# Mutating a nanobody against a peptidoglycan binding-like domain

The target was a peptidoglycan binding-like domain-containing protein from the Parcubacteria group.

Target sequence: MDFFGDDVKKKSYETRLIPHEWREDIFRPGSANKDILSLQAALIIEGFYPPAGNSLNECPMSGNFGACTEKAVKAFQKKYGIMPQSGYVGEKTRSKLNELYKK

Starting nanobody, numbered sequentially rather than by an antibody scheme: QVQLVESGGGVVQTGDSLMLSCTVSGHTSSINDDGWFRQTPRKQREFVAAILRMVNLIIYGNSVKGRFTVSRDNAKNMVYLRMNSLKPEDTAVYFCAVSTSDEGGPLKPERYDYWGQGTQVTVSS

Backbone model:
């Protein structure tokens, strides 16, 4: 008899934010909240979210594209040599994100 | 202070499953992250999995995605790593770790302030 399944209490966390494919610009009104949530997860993995000098209370992983996310995207763009360092997710930034996190 | 003790390591065969446990004790209310790392001789510690508690995010290393599952029991202050479909390259000393800050990236050992002593997992051909 296998004892692993009936004696272990498990609480699992959501893991479906990565891998992800970004197919549209992020910063437009009406962007999918999952695209922004997955972006924020990627920025956390990279170590850019929350931005330096901020906490997760100030910069929650909310799925809303705000100033914290903009700062973190700029840091991502700087790390990977993406120009301009706009703080928004256009084609070049999407391409790098997909290279790193689409599988 | 926080103290971590891993258990559940051992010798298994390729294809087997194994579950590691990490008992976390001491001042546990300040913990933000739980992590699992592994190390072979002459190599740096390799990231295996992490739970980022404040954002409910679980992250897996590329070499273990789809095979390993990390979880936590809040009531017991225990962290688990279920390892399925084990391969010889999974042979390593496995460490649990916790972080009390959100400085740095969660894949980096430097983020984690407290470490267990490790438990050996050996996967035979």

No experiment stands behind the structures or binding outcomes described here; all are computed predictions.

## Candidate 1: M54I/N56G/I58T

In the binder's CDR2 loop, Met54 rested on target Leu56 and Asn56 on target Tyr13. Ile58 lay against target Tyr13 and Thr15, its backbone hydrogen-bonded to that of target Glu14. The M54I/N56G/I58T variant's predicted affinity sank below that of the starting design, which remained the baseline. No reliable binding pose emerged. Glycine and threonine probably offered the tyrosine ring less surface, although no single mutation could be blamed.

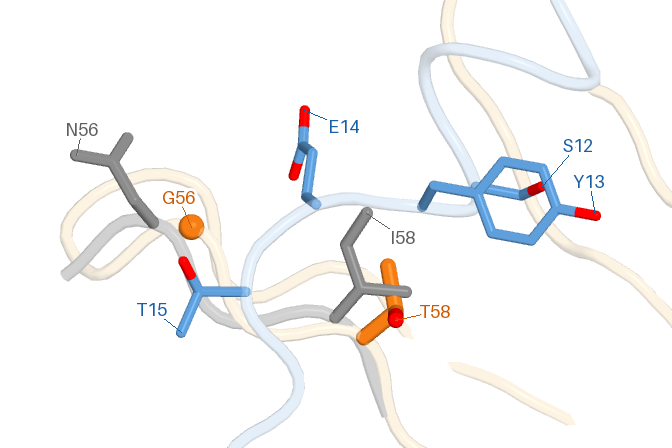
I58T and N56G beside target Tyr13, Glu14 and Thr15, with old side chains gray, new ones orange and target residues blue. Throughout, dashed lines are the polar contacts of just the one model drawn; the discussion ignores those that don't recur across predictions.

## Candidate 2: I51M/V55E/I58Y

Binder Ile51 and Ile58 both touched target Tyr13, while Val55 nestled among target Ile44, Leu56 and Met61. With I51M/V55E/I58Y, computed affinity was greatly lowered relative to the baseline. The binder could not be placed with confidence. Pushing a charged glutamate into a nonpolar patch was a plausible cause.

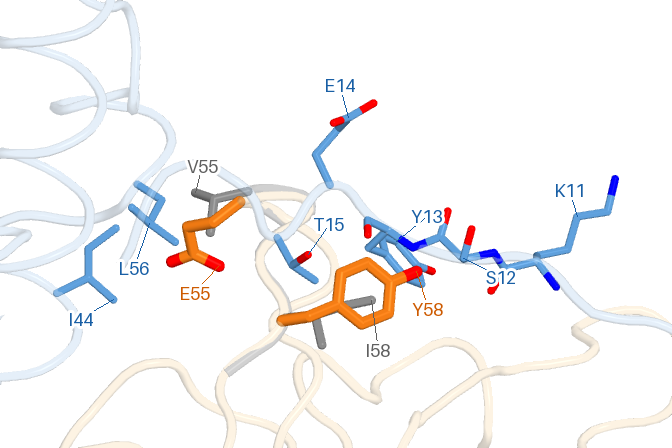
V55E and I58Y, laid onto the baseline's pose, near target Tyr13, Thr15, Ile44 and Leu56.

## Candidate 3: L52M/R53L/I59W

Binder Leu52 and Arg53 only grazed target Ile44 and Tyr13, respectively, whereas Ile59 pressed on Ile45 in a target helix. Carrying L52M/R53L/I59W, the binder was predicted to bind far less readily. Its position on the target became uncertain. Tryptophan may have been too bulky against the helix, though the other mutations could also have contributed.

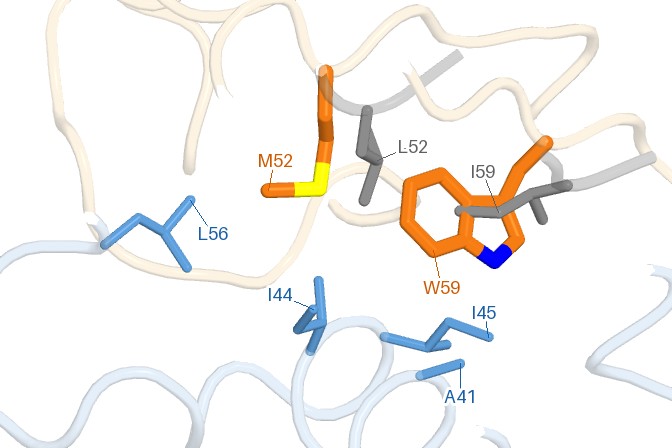
I59W and L52M with target Ala41, Ile44, Ile45 and Leu56.

## Candidate 4: G104R

Gly104, in the binder's CDR3 loop, lightly brushed target Gly47. The G104R variant's modelled affinity fell below the baseline. There was no dependable pose to explain why. In this particular loop sequence, the long arginine may have been unable to settle against suitable partners.

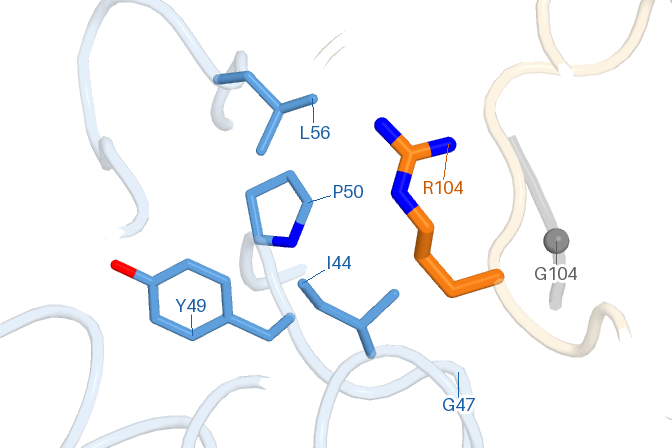
G104R near target Gly47, Tyr49 and Pro50.

## Candidate 5: I51L/N56M/L57M

Binder Ile51 and Asn56 leaned on target Tyr13, and Leu57 on target Ala41. Under I51L/N56M/L57M, expected affinity was neither appreciably raised nor lowered, and the baseline was kept. In a shifted pose, Met56 still met the tyrosine and Met57 reached target Ile44 as well as Ala41. Leu51 had no lasting contact, and the binder's framework Met19 left target Phe4. Gains and losses may have cancelled.

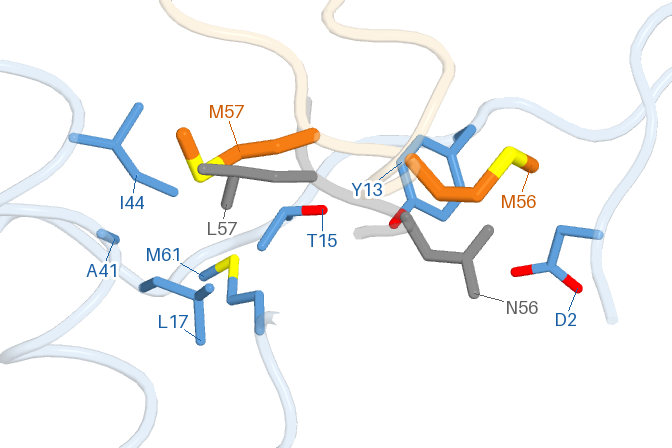
L57M and N56M among target Tyr13, Leu17, Ala41 and Ile44.

## Candidate 6: L52S

Binder Leu52 made only glancing contact with target Ile44. With L52S, the nanobody was expected to bind much less readily. No convincing complex was obtained, and so faint a contact hardly explained so large a loss. Leucine's size and shape may have supported the conformation of CDR2, a job poorly suited to a small, polar serine.

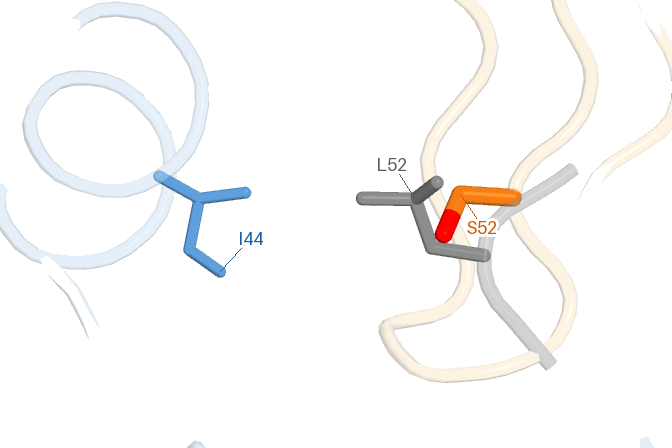
L52S beside target Ile44.

## Candidate 7: V55W

Binder Val55 occupied the patch formed by target Ile44, Leu56 and Met61. The V55W variant's predicted affinity dropped below the baseline. Its binding geometry was unresolved. Since tryptophan is also largely nonpolar, size was the likelier difficulty: the patch seemed to suit a compact side chain.

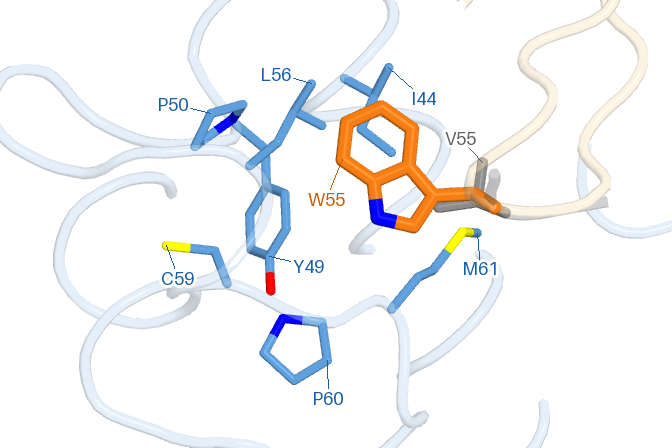
V55W with target Ile44, Tyr49, Leu56 and Met61.

## Candidate 8: G105N

Binder Gly105 skimmed target Ile44, Ile45 and Gly47, where a helix gave way to a loop. Relative to the baseline, G105N lowered computed affinity sharply. No trustworthy pose resulted. A backbone passing this near the target may have left too little room for asparagine.

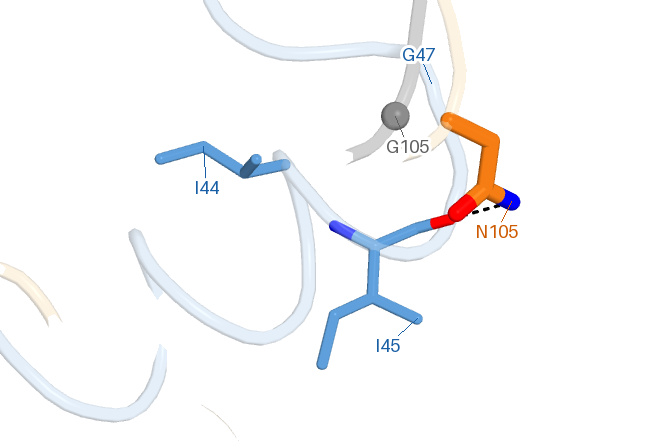
G105N next to target Ile44, Ile45 and Gly47.

## Candidate 9: N56G/L57R/I58W

Binder Asn56 and Ile58 contacted the target's Tyr13 segment, and Leu57 covered target Ala41. Bearing N56G/L57R/I58W, the binder was modelled as binding far less readily. Its new contacts could not be assigned. Adding flexibility, charge and bulk at consecutive positions probably disrupted the mostly nonpolar fit of CDR2.

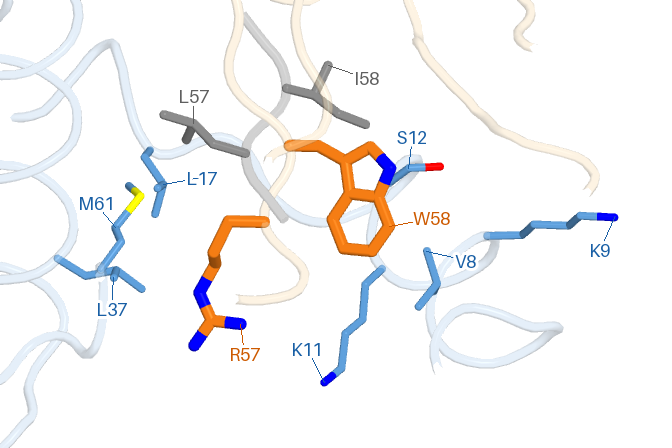
I58W and L57R near target Lys11, Ser12, Leu17 and Met61.

## Candidate 10: I51F/I58L/L107F

Binder Ile51 and Ile58 sat against target Tyr13, and Leu107 of CDR3 against target Ile45. The I51F/I58L/L107F variant's expected affinity sank far below the baseline. No well-defined pose was found. All three positions stayed hydrophobic, which suggested a problem of shape or bulk without locating it.

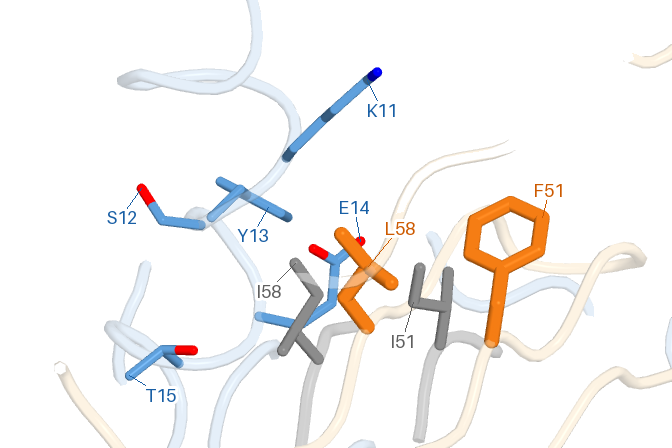
I58L and I51F along the target segment from Lys11 to Thr15.

## Candidate 11: E103G/G104R/L107R

In the binder's CDR3, Glu103 had no stable partner on the target, Gly104 brushed target Gly47, and Leu107 lay on target Ile45. With E103G/G104R/L107R, predicted affinity was raised, and this candidate became the baseline.

The pose shifted. Binder Arg104 stretched over target Gly47 and Pro50 and hydrogen-bonded to the backbone of target Pro50 and Asn54. Binder Arg107 kept the contact with target Ile45 and added a salt bridge to target Glu46. Binder Gly103 just reached target Ile44, whose backbone now formed a hydrogen bond with that of binder Gly105.

Arginine suits such mixed surfaces because its hydrocarbon stem can pack while its charged tip donates hydrogen bonds. Yet G104R alone had been unfavorable, so its contacts apparently depended on the accompanying mutations. Gly103 may have freed the loop, or Arg107 may have anchored it; the credit belonged to the combination.

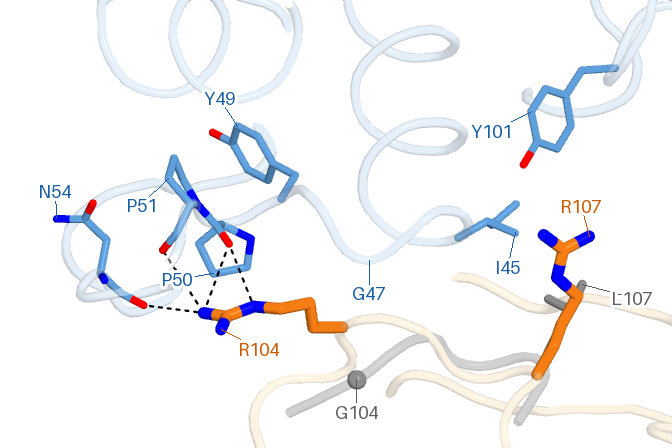
G104R and L107R with target Ile45, Gly47, Pro50, Asn54 and Tyr101.

## Candidate 12: D33N

Asp33, in the binder's CDR1, made no persistent contact with the target. With D33N added, the binder was predicted to bind more readily, and the mutation joined the baseline. Asn33 did not engage the target either, but the binder's framework Lys65 gained a contact with target Lys103. The effect was presumably indirect, perhaps arising from the removal of a negative charge.

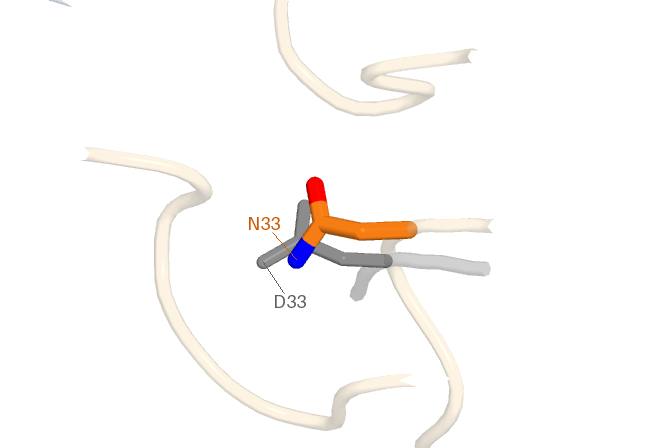
D33N, with no target residue close enough to be drawn.

## Candidate 13: G103D

Binder Gly103 lay just within reach of target Ile44. The G103D variant's computed affinity fell below the baseline. The pose moved, bringing Asp103 onto target Leu56, while binder Asp102 lost its contacts with target Pro50 and Leu56. A new hydrogen bond from binder Arg104 to the backbone of target Pro51 evidently did not compensate. Glycine may have allowed a loop shape that seated Asp102.

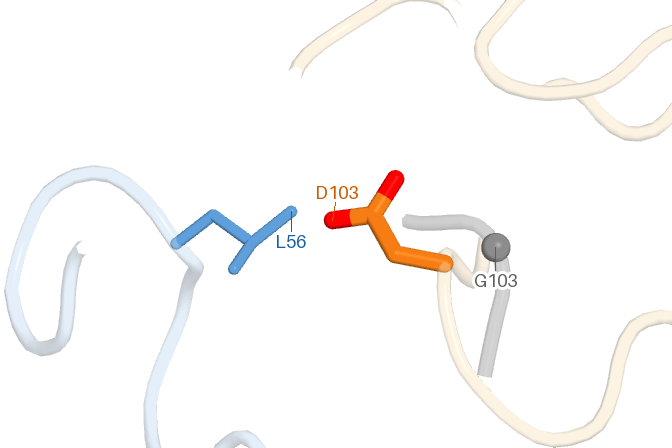
G103D beside target Leu56.

## Candidate 14: L52I

Binder Leu52 still only grazed target Ile44. Relative to the baseline, L52I lowered modelled affinity. Ile52 kept that faint contact, and binder Arg104 gained a hydrogen bond to the backbone of target Pro51. However, binder Val55, Lys65 and Asp102 parted from target Ile44, Lys103 and Pro50, respectively. As with L52S, the result suggested a structural role for leucine, which even its isomer did not fill.

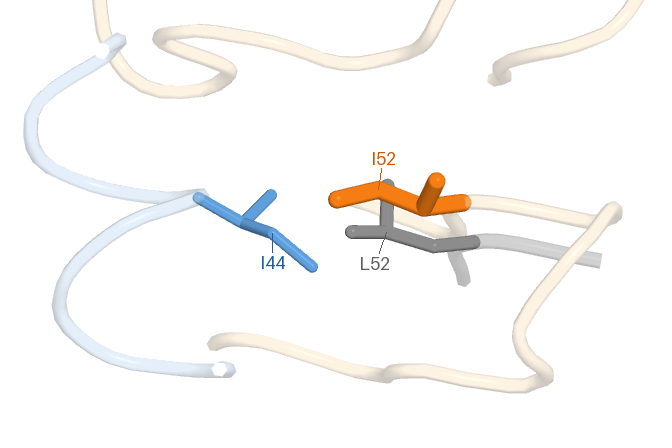
L52I beside target Ile44.

## Candidate 15: I51F/M54Y/G105M

By now binder Ile51 had no regular target contact; Met54 rested on target Leu56, and Gly105 shared a backbone hydrogen bond with target Ile44. Given I51F/M54Y/G105M, the binder was expected to bind much less readily. Phe51 stayed unengaged, and Tyr54 and Met105 preserved the old contacts, but the pose shifted. Binder Asp102 left target Pro50 and Leu56, and Arg104 traded its hydrogen bond to the target backbone at Asn54 for one at Pro51. Added bulk may have displaced CDR3.

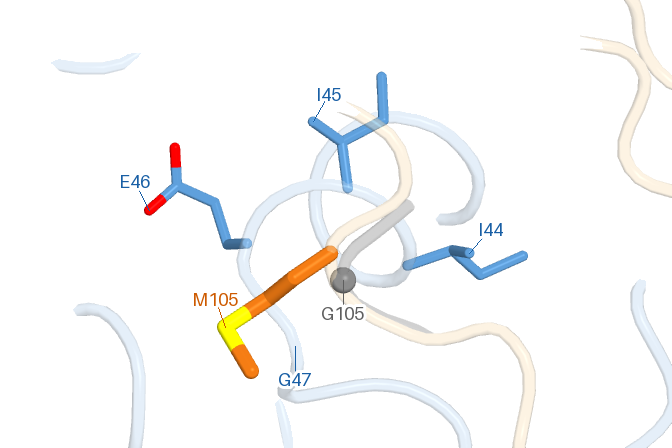
G105M with target Ile44, Ile45, Glu46 and Gly47.

## Candidate 16: R53V

Binder Arg53 had no sustained contact with the target in the baseline. The R53V variant's predicted affinity dropped below that design's. Val53 likewise found no partner, while binder Lys65 lost both its packing against target Lys103 and its hydrogen bond to that residue's backbone. Local contacts did not explain the result; a change in CDR2 conformation was one possibility.

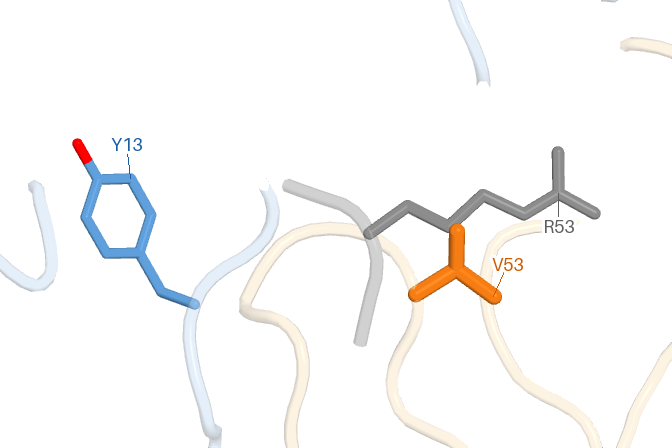
R53V near target Tyr13.

## Candidate 17: I58L/I59P/G105A

Binder Ile58 touched target Tyr13, Ile59 touched target Ile45, and Gly105 hydrogen-bonded to the backbone of target Ile44. With I58L/I59P/G105A, computed affinity stayed about level, and the mutations were not carried forward. In the altered pose Leu58 lost steady contact, but Pro59 still met target Ile45 and Ala105 retained the hydrogen bond. In this combination, a methyl group at position 105 appeared small enough to fit.

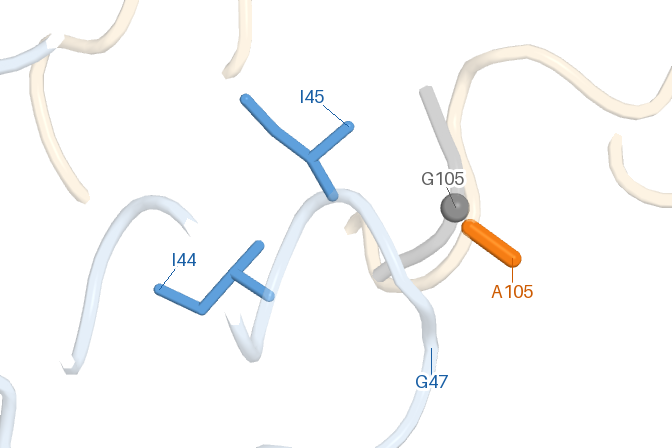
G105A next to target Ile44, Ile45 and Gly47.

## Candidate 18: R53I/V55I/G103D

Binder Arg53 lacked a stable target contact, Val55 sat among target Ile44, Leu56 and Met61, and Gly103 skimmed target Ile44. Carrying R53I/V55I/G103D, the binder was predicted to bind less readily than the baseline.

Ile53 remained unengaged as the pose shifted. Ile55 exchanged target Leu56 for Ala41, binder Leu57 moved from target Ala41 to Ile18, and Arg104 gained target Tyr49. Asp103 again settled on target Leu56 while binder Asp102 lost target Pro50 and Leu56. This echo of G103D alone suggested that the aspartate caused part of the loss.

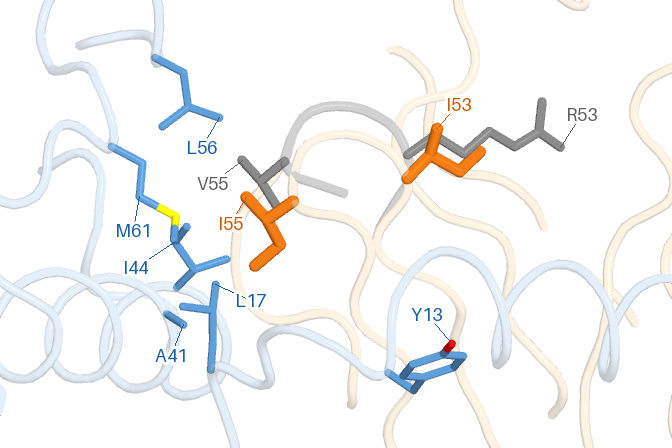
V55I and R53I among target Tyr13, Ala41, Ile44, Leu56 and Met61.

## The final design: D33N/E103G/G104R/L107R

Candidate 12 was the best overall, with predicted binding far better than that of the starting design. Its interface was modelled with moderate confidence.

Final sequence: QVQLVESGGGVVQTGDSLMLSCTVSGHTSSINNDGWFRQTPRKQREFVAAILRMVNLIIYGNSVKGRFTVSRDNAKNMVYLRMNSLKPEDTAVYFCAVSTSDGRGPRKPERYDYWGQGTQVTVSS

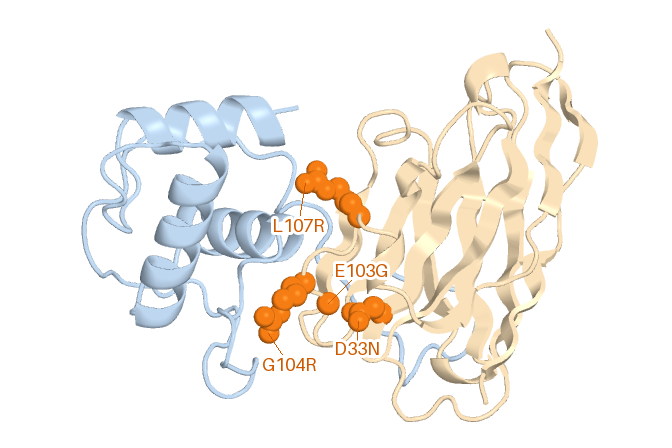
The whole final complex, with the target pale blue, the binder pale orange and the side chains changed by D33N/E103G/G104R/L107R as orange spheres.

## What the target wants from a binder

The predictions favored nonpolar side chains of modest size over the target's hydrophobic surface. Binder Val55 fitted among target Ile44, Leu56 and Met61, Met54 covered target Leu56, Leu57 met target Leu17 and Ala41, and Ile59 and Pro106 lay on target Ile45. Binder Asn56 and Ile58 contacted target Tyr13, although each could be replaced in one combination without a clear cost.

Around this core, they favored two CDR3 arginines, introduced together with Gly103. Arg104 bonded to the target backbone at Pro50 and Asn54, while Arg107 paired with target Glu46 and hydrogen-bonded to target Tyr101. A small residue at binder position 105 suited the backbone bond to target Ile44. Leu52, Arg53 and Asn33 were also preferred in the binder despite little or no direct contact.

The predictions disfavored tryptophan at binder position 55, aspartate at 103, asparagine at 105 and G104R on its own. Charge at 55 or 57 and aromatic bulk at 58 or 59 also looked unfavorable, but were tried only alongside other mutations. Several candidates with weaker predicted binding gained a contact while pulling binder Asp102 off target Pro50, so a new interaction was best judged together with what it displaced.